The target is a conserved domain protein from Spirochaetales, possibly one domain of a longer chain: MARRGKVVIDRELCKGCFLCIRACPVKVLEEDTEPNSTGTYPTKAAHPEKCIACGSCFEVCPDVCIELFELEGAEA

The starting binder is an antibody Fv: VH: QVQLQQSGAELAKPGASVNLSCKASGYTFTDHNMHWVKQRPGQGLEWIGYIMLYIDYTSYNQQFKDKATLTADKSSSTAYMQLSRLTYEDSSVYYCARDIGPFGGLRIGMYVWGTGTTVTVSS VL: DVLMTQIPLSLPVSLGDQASISCRSSQNQSRRRIIDRLEWYLQKPGQSPKLLIYKASNRASGVPDRFSGSGSGTDFTLKISRVEAEDLGVYYCFQLLRGSYTFGSGTKLEIK

Backbone model:
């Protein structure tokens, strides 16, 4: 299936709770190997091609650091 | 057929607690989210909270975080809401409603609703 | 914080009229995360709410094409091109705002 969504994480606002990783049914998200400026290892979109635009990661983030964009015409 | 069967009417006294149930059938219970909604007589709808059953995550409307507790029993496909320290303002109809959950892709909304449980708080 | 305001609160109509209902979210600051996942629900007297529109403009299954939704950002509109008797009831908008789902204040569609 073609990619249906794009997840953007604000690295500096992320506090590394990783609820978004748990919530993703298709394993788009992983812990980054590079820390942010405060020393926290944020979440990254490691497998962006898998995103189905369900929004679960966006819904659970307590730091409100995730944006979800729906990609138009994924199979165009 | 997808159905949400809600428990019967509750009569309670101020200060007590009640437990409301919402039994799901016709779908994979743990793949979806379950919402709870309050409606006082003649008033609008208020979102109480939901449980994301895939990961056992609960989220509450701030106004209800000290009033409602959302749980589920996966073996019986039943969602529960406990209302604590009841007051007369808790007298309402309470609905459960299911959305599509994380496996459905694009959110479609709460398209399956229970018929509601009436709670009456009376001295 | 962010509120969902519906205008009007009451909308008296004659059958066959066009009806238009607005839903507006207030915005606090630049940190908005809620976009076009706005839903519309109808609650007829004595019934549970029923989903009409999801994702701002998509009709749910079985919803007649006289219902249409539009808008983006903070301002959304539901239109009914020709009101029928079965359309009477209270309309609610609904979306996720700042980590919490919120219903709008409601608009009662009723006969003049």
């Amino acid at each position: 299936m073609a990619r249906r969504g794009k997840v953007v994480i604000d690295r500096e606002l992320c506090k590394g709770c990783f609820l978004c990783i748990r919530a993703c049914p298709v394993k788009v998200l992983e812990e980054d190997t590079e820390p942010n400026s405060t020393g926290t290892y944020p979440t990254k979109a490691a497998h962006p091609e898998k995103c189905i635009a369900c929004g679960s990661c966006f819904e659970v983030c307590p730091d409100v650091c995730i944006e979800l964009f729906e990609l138009e015409g994924a199979e165009a | 057929q997808v159905q949400l069967q809600q428990s019967g009417a509750e009569l309670a006294k101020p200060g007590a607690s009640v437990n409301l149930s919402c039994k799901a059938s016709g779908y994979t219970f743990t793949d979806h989210n379950m919402h709870w909604v309050k409606q006082r007589p003649g008033q609008g709808l208020e979102w109480i909270g939901y449980i994301m059953l895939y990961i056992d995550y609960t989220s509450y409307n701030q106004q209800f975080k000290d009033k409602a507790t959302l749980t589920a029993d996966k073996s019986s496909s039943t969602a529960y809401m406990q209302l604590s320290r009841l007051t007369y303002e808790d007298s309402s109809v309470y609905y459960c409603a299911r959305d599509i959950g994380p496996f459905g892709g694009l959110r479609i909304g709460m398209y399956v609703w229970g018929t509601g449980t009436t709670v009456t708080v009376s001295s | 914080d962010v509120l969902m305001t519906q205008i009007p609160l009451s909308l008296p109509v004659s059958l066959g009229d066009q009806a238009s209902i607005s839903c507006r979210s207030s915005q606090n600051q630049s940190r908005r995360r809620i976009i076009d996942r706005l839903e519309w629900y109808l609650q007829k007297p004595g019934q549970s709410p029923k989903l009409l529109i999801y994702k701002a403009s998509n009709r749910a299954s079985g919803v007649p094409d006289r219902f249409s939704g539009s808008g983006s950002g903070t301002d959304f509109t539901l239109k009914i091109s020709r009101v029928e008797a079965e359309d009477l009831g209270v309309y609610y908008c609904f979306q996720l705002l700042r980590g919490s789902y919120t219903f709008g204040s409601g608009t009662k569609l009723e006969i003049k």

Binder residues carry H: for heavy or L: for light, numbered sequentially along each chain; unprefixed residues are the target's. At the start, CDR-H2 lies against R22, A23, P25, S56, E59 and V60, CDR-H3 reaches P25 and E70, and the light chain meets A53, C54, F58, E59, E67 and E70. All structures and binding effects here are computed, not measured, and may be mistaken. Each mutant is compared with the reference, the best design so far.

What do the swaps H:R107→I, L:R98→K and L:Y101→K do to the starting design?

Result: Predicted affinity rises, and this mutant becomes the reference. In CDR-L3, L:K98 packs on F58 and E59 and hydrogen-bonds to the E59 and C61 backbones, where arginine had no steady contact. L:K101 replaces tyrosine's hydrogen bond to E59 with a salt bridge, so positive charge plausibly suits this patch. H:I107 makes no steady contact, but the pose shifts: CDR-H3 gains I52, A53 and C54, while L:R37 loses A53, C54 and E70.

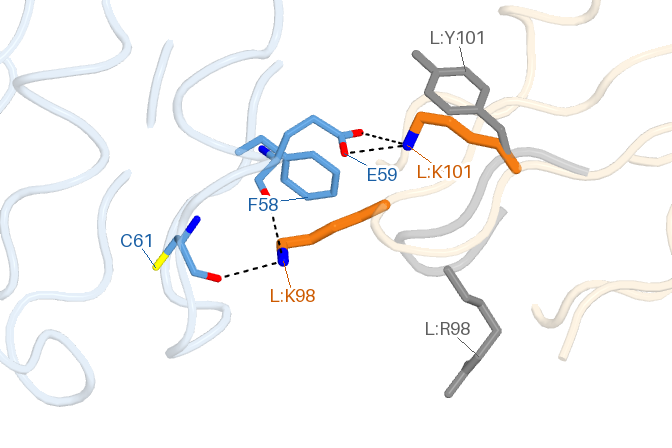
L:R98→K and L:Y101→K near F58, E59 and C61, the old binder overlaid on the new pose, with old side chains gray, new ones orange and target residues blue. Dashes in these pictures mark polar contacts in a single prediction; the discussion ignores those that don't recur across predictions.

What about H:I55→L with H:F103→N?

Result: Predicted affinity falls. Leucine still packs on R22 and A23 but lacks isoleucine's backbone hydrogen bond to R22. H:N103 gains a backbone bond to R4, yet gives up the ring's packing on P25, V26 and I52, a nonpolar patch that probably suits a small amide poorly.

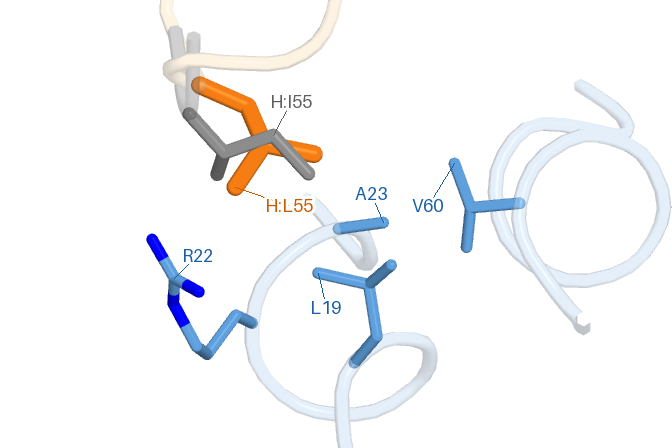
H:I55→L beside L19, R22, A23 and V60.

How does H:F103→Y fare alongside L:G99→L?

Result: Predicted affinity holds about level, so the reference stays. Tyrosine keeps I52 and adds a backbone bond to R4, but no longer packs on P25 or V26. L:G99 only grazed E59, and leucine finds no steady partner.

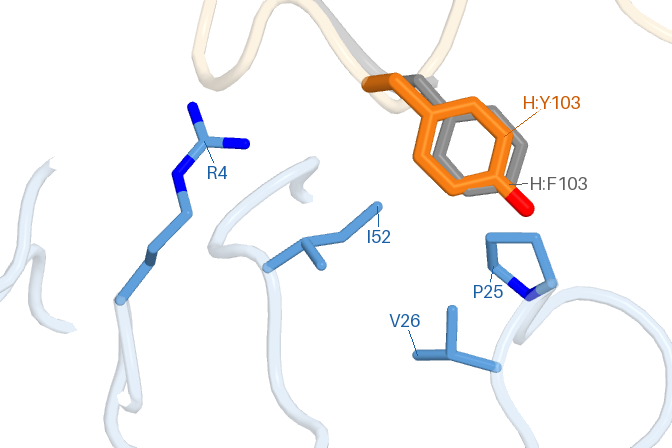
H:F103→Y among R4, P25, V26 and I52.

What follows from H:Y54→I, H:G105→D and H:L106→I?

Result: Predicted affinity falls sharply. H:L106 packed on A53 and L68 and shared a backbone hydrogen bond with A53; isoleucine does neither. H:D105 has no steady contact, and H:I54 merely brushes R22 and A23, losing tyrosine's packing on A23. The pose shifts, and a new salt bridge from L:R32 to E67 apparently cannot offset the loosened CDR-H3.

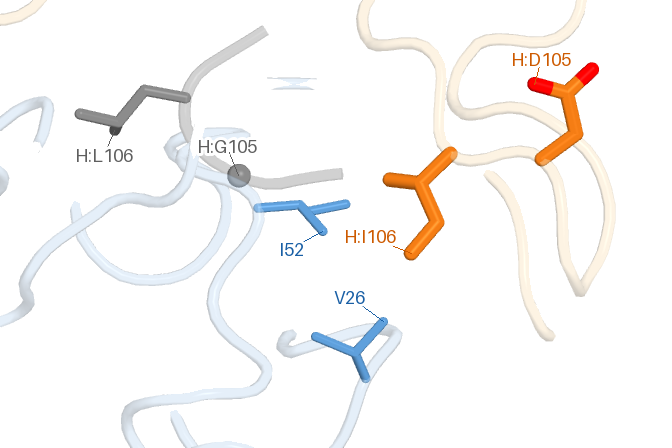
H:L106→I and H:G105→D with V26 and I52, the old binder overlaid on the new pose.

Suppose the swaps are H:M52→K, H:P102→L and H:G105→N?

Result: There is a large fall in predicted affinity. Lysine keeps methionine's contact with V60 but loses S56, and H:L102 only skims P25 and C54, where proline packed. H:N105 lies near several target residues without settling on any. The cost cannot be divided among the three.

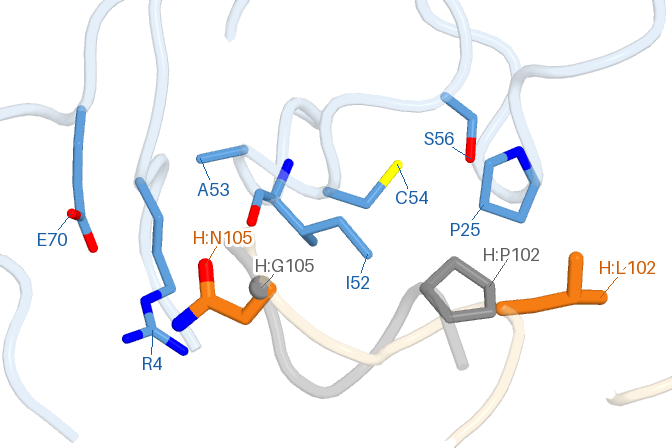
H:G105→N and H:P102→L amid R4, P25, I52, A53, C54, S56 and E70.

What happens with H:F103→G and H:L106→K?

Result: Predicted affinity falls steeply, and the complex cannot be modelled with confidence. New contacts are therefore unknown, but the swaps remove both the ring on P25, V26 and I52 and the leucine on A53 and L68, two likely hydrophobic anchors.

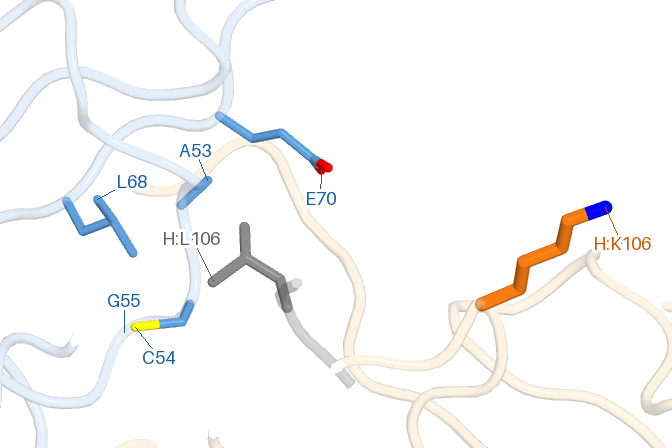
H:L106→K by A53, C54, G55, L68 and E70, with the mutant placed on the reference pose.

And L:R32→K with L:G99→D?

Result: Predicted affinity hardly moves, and neither swap is kept. The arginine was only marginally in touch with E67, L68 and F69, as was the glycine with E59. Neither replacement makes a steady contact, suggesting that these positions are peripheral.

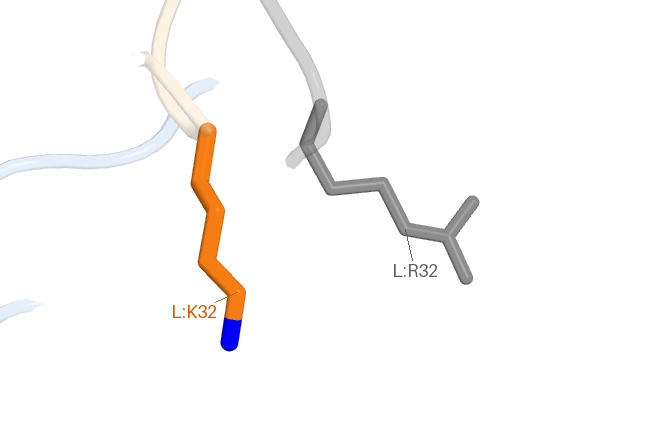
L:R32→K, the old binder overlaid on the new pose, with no target residue near enough to draw.

Where do H:Y50→N and H:P102→W lead?

Result: Predicted affinity falls. Asparagine loses tyrosine's light touch on E59. Tryptophan keeps P25 but trades C54 for I52, which H:F103 then loses; the bulky indole may crowd its neighbor.

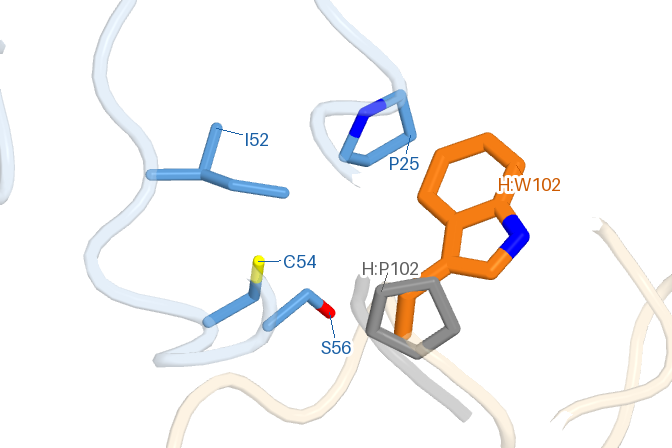
H:P102→W against P25, I52, C54 and S56.

What if H:Y50→N is paired with H:L106→I?

Result: This pairing also lowers predicted affinity. H:N50 grazes E59 much as tyrosine did, but H:I106 again loses A53 and L68, perhaps because branching next to the backbone fits poorly here. In the shifted pose H:Y54 gains hydrogen bonds to A23 and S56, while H:F103 leaves I52 and L:K98 loses its packing on F58.

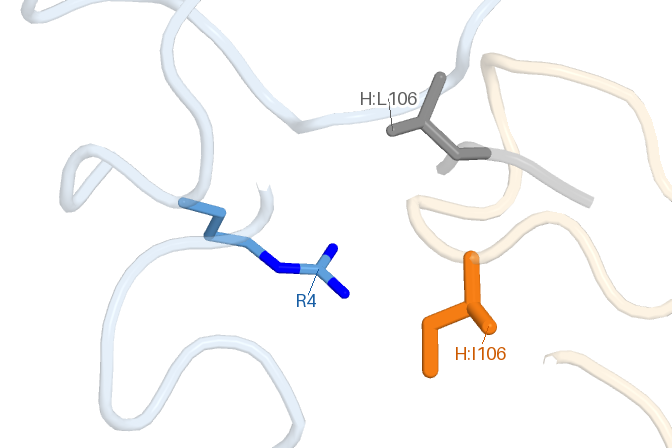
H:L106→I near R4, the old binder overlaid on the new pose.

How do H:Y57→H and H:G105→F compare with the reference?

Result: Predicted affinity falls. Histidine keeps V60 but drops tyrosine's hydrogen bond to the E59 backbone. H:F105 packs on R4, while H:F103 loses I52. Glycine lay near I52, A53 and C54, where a side chain may be hard to accommodate.

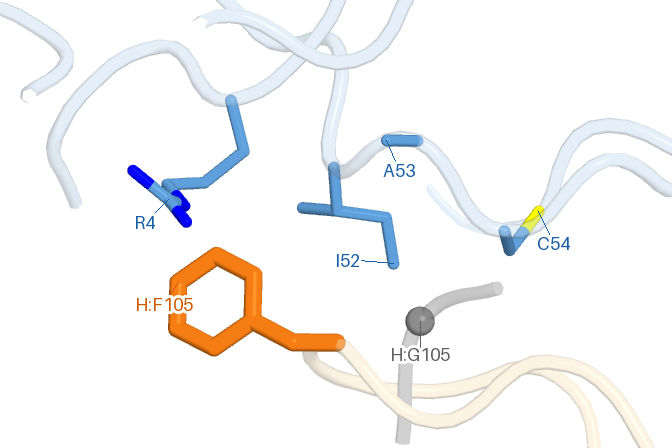
H:G105→F beside R4, I52, A53 and C54.

What comes of H:Y54→H and H:Y57→W, both in CDR-H2?

Result: Predicted affinity rises, making this the new reference. Histidine hydrogen-bonds to the backbone of A23, where tyrosine packed. Tryptophan gives up the bond to the E59 backbone but packs on both E59 and V60, its broad ring plausibly covering this helix better. Either swap or both could be responsible.

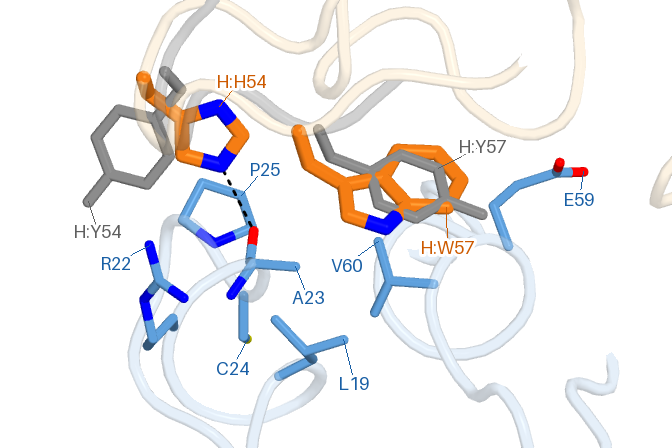
H:Y54→H and H:Y57→W along L19, R22, A23, C24, P25, E59 and V60.

From here, what do H:H54→Y, H:W57→F and L:R33→Y do?

Result: Predicted affinity falls. H:Y54 packs on P25 instead of bonding to A23, and H:F57 covers V60 but not E59. L:Y33 packs on F69, where arginine only brushed L68, but that seemingly does not repay the CDR-H2 losses.

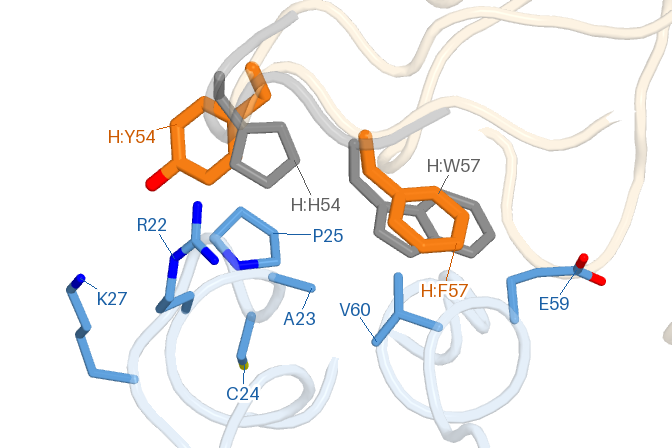
H:W57→F and H:H54→Y near R22, A23, C24, P25, K27, E59 and V60.

Keeping H:H54, what about H:W57→Y with L:R33→H?

Result: Again predicted affinity falls. Tyrosine regains its bond to the E59 backbone and keeps V60, but loses the packing on E59, while L:H33 picks up F69. This hints that coverage matters more than the hydrogen bond at H:57, though the light-chain swap clouds the comparison.

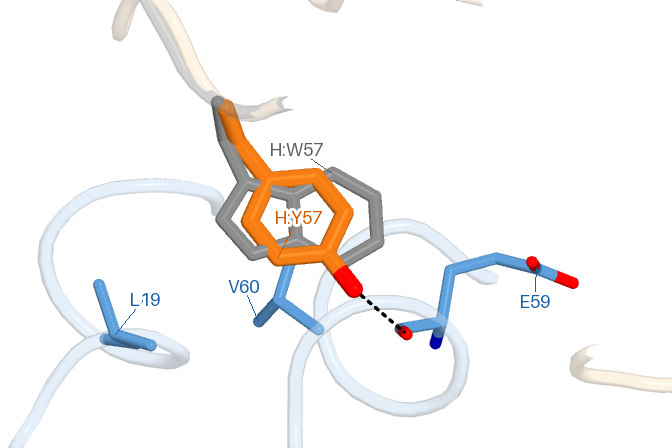
H:W57→Y next to L19, E59 and V60.

What is the effect of H:W57→F with H:F103→Y?

Result: A fall in predicted affinity follows. H:F57 packs on L19 and V60 but leaves E59. H:Y103 keeps I52, trades V26 for P25 and lacks the reference's backbone bond to R4. Since this tyrosine appeared earlier in a neutral mutant, losing tryptophan is the likelier cause.

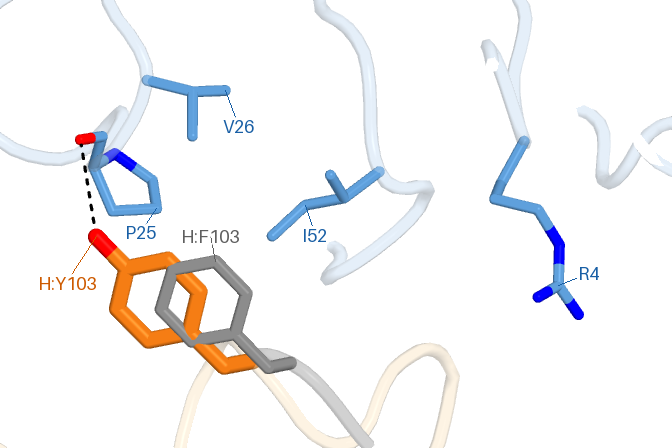
H:F103→Y with R4, P25, V26 and I52.

How about H:Y50→S, H:I55→K and H:L106→F?

Result: Predicted affinity falls heavily, with no reliable pose to inspect. In the reference, H:Y50 hydrogen-bonds to E59, H:I55 holds R22 and A23, and H:L106 holds A53 and L68, so three separate attachments are disturbed. Lysine beside R22 could also bring charge repulsion.

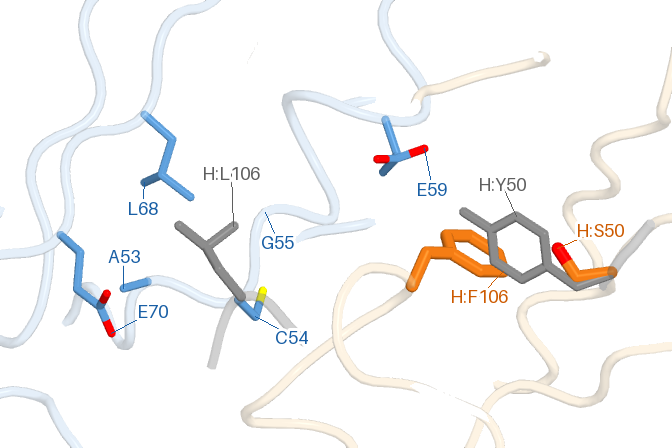
H:L106→F and H:Y50→S with A53, C54, G55, E59, L68 and E70, the mutant placed on the reference pose.

What do H:P102→F and L:A56→I bring?

Result: Predicted affinity rises, and both swaps pass into the reference. Phenylalanine packs on P25 and C54 just as proline did, and L:56 has no steady target contact before or after, so these contacts do not explain the gain. The ring may fill the space better than proline, leucine or tryptophan. Elsewhere, H:H54 adds packing on A23 and L:I34 on F69.

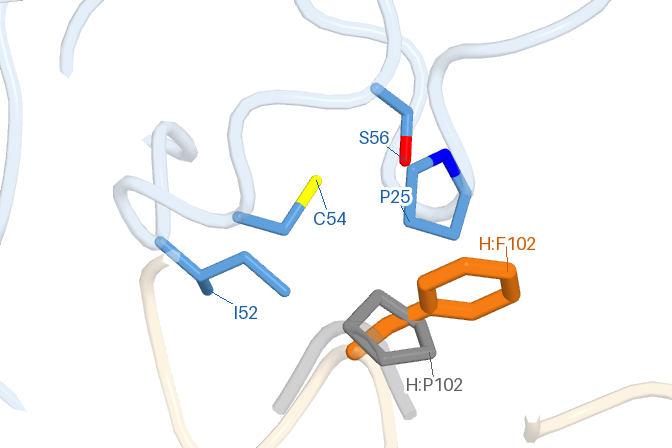
H:P102→F against P25, I52, C54 and S56.

What happens with H:F103→Y, H:I108→N and L:R33→Y?

Result: Predicted affinity is essentially unchanged, and the reference stands. Tyrosine at H:103 preserves the contacts with R4 and I52, and H:108 has no steady contact either way. L:Y33 keeps F58 but exchanges arginine's bond to the V64 backbone for packing on E67.

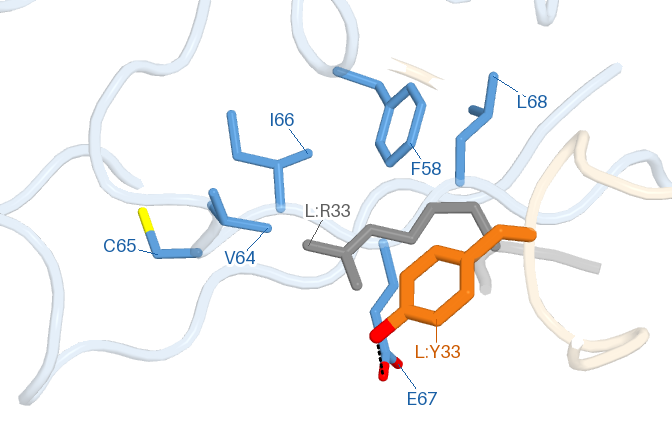
L:R33→Y among F58, V64, C65, I66, E67 and L68.

The best design overall carries H:Y54→H, H:Y57→W, H:P102→F, H:R107→I, L:A56→I, L:R98→K and L:Y101→K. Its interface is confidently modelled, and its predicted affinity is far above the start's: VH: QVQLQQSGAELAKPGASVNLSCKASGYTFTDHNMHWVKQRPGQGLEWIGYIMLHIDWTSYNQQFKDKATLTADKSSSTAYMQLSRLTYEDSSVYYCARDIGFFGGLIIGMYVWGTGTTVTVSS VL: DVLMTQIPLSLPVSLGDQASISCRSSQNQSRRRIIDRLEWYLQKPGQSPKLLIYKISNRASGVPDRFSGSGSGTDFTLKISRVEAEDLGVYYCFQLLKGSKTFGSGTKLEIK

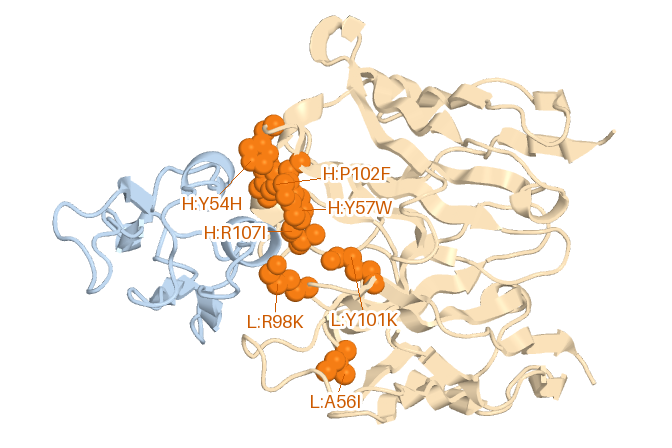
The final complex, target pale blue and binder pale orange, with side chains that differ from the start as orange spheres.

So what does this target want? Since the swaps came in groups, each preference is an inference. Around E59, the predictions favor positive charge and hydrogen-bond donors: L:K101 and L:R37 form salt bridges, H:Y50 donates a bond, and L:K98 binds the nearby backbone. L:K55 similarly pairs with E70. Along the helices, they favor tryptophan at H:57 over E59 and V60, methionine at H:52, and histidine at H:54 and isoleucine at H:55 against A23 and R22.

In CDR-H3, they favor phenylalanine at H:102 on P25 and C54, phenylalanine or tyrosine at H:103 on I52, glycine at H:105, and leucine at H:106 on L68, with the backbones of H:106 and H:107 bonding to A53 and C54. L:32 and L:99 appear tolerant. The predictions argue against shrinking H:Y50 or H:W57, removing the ring at H:103, adding a side chain at H:105, or replacing H:L106, even with isoleucine.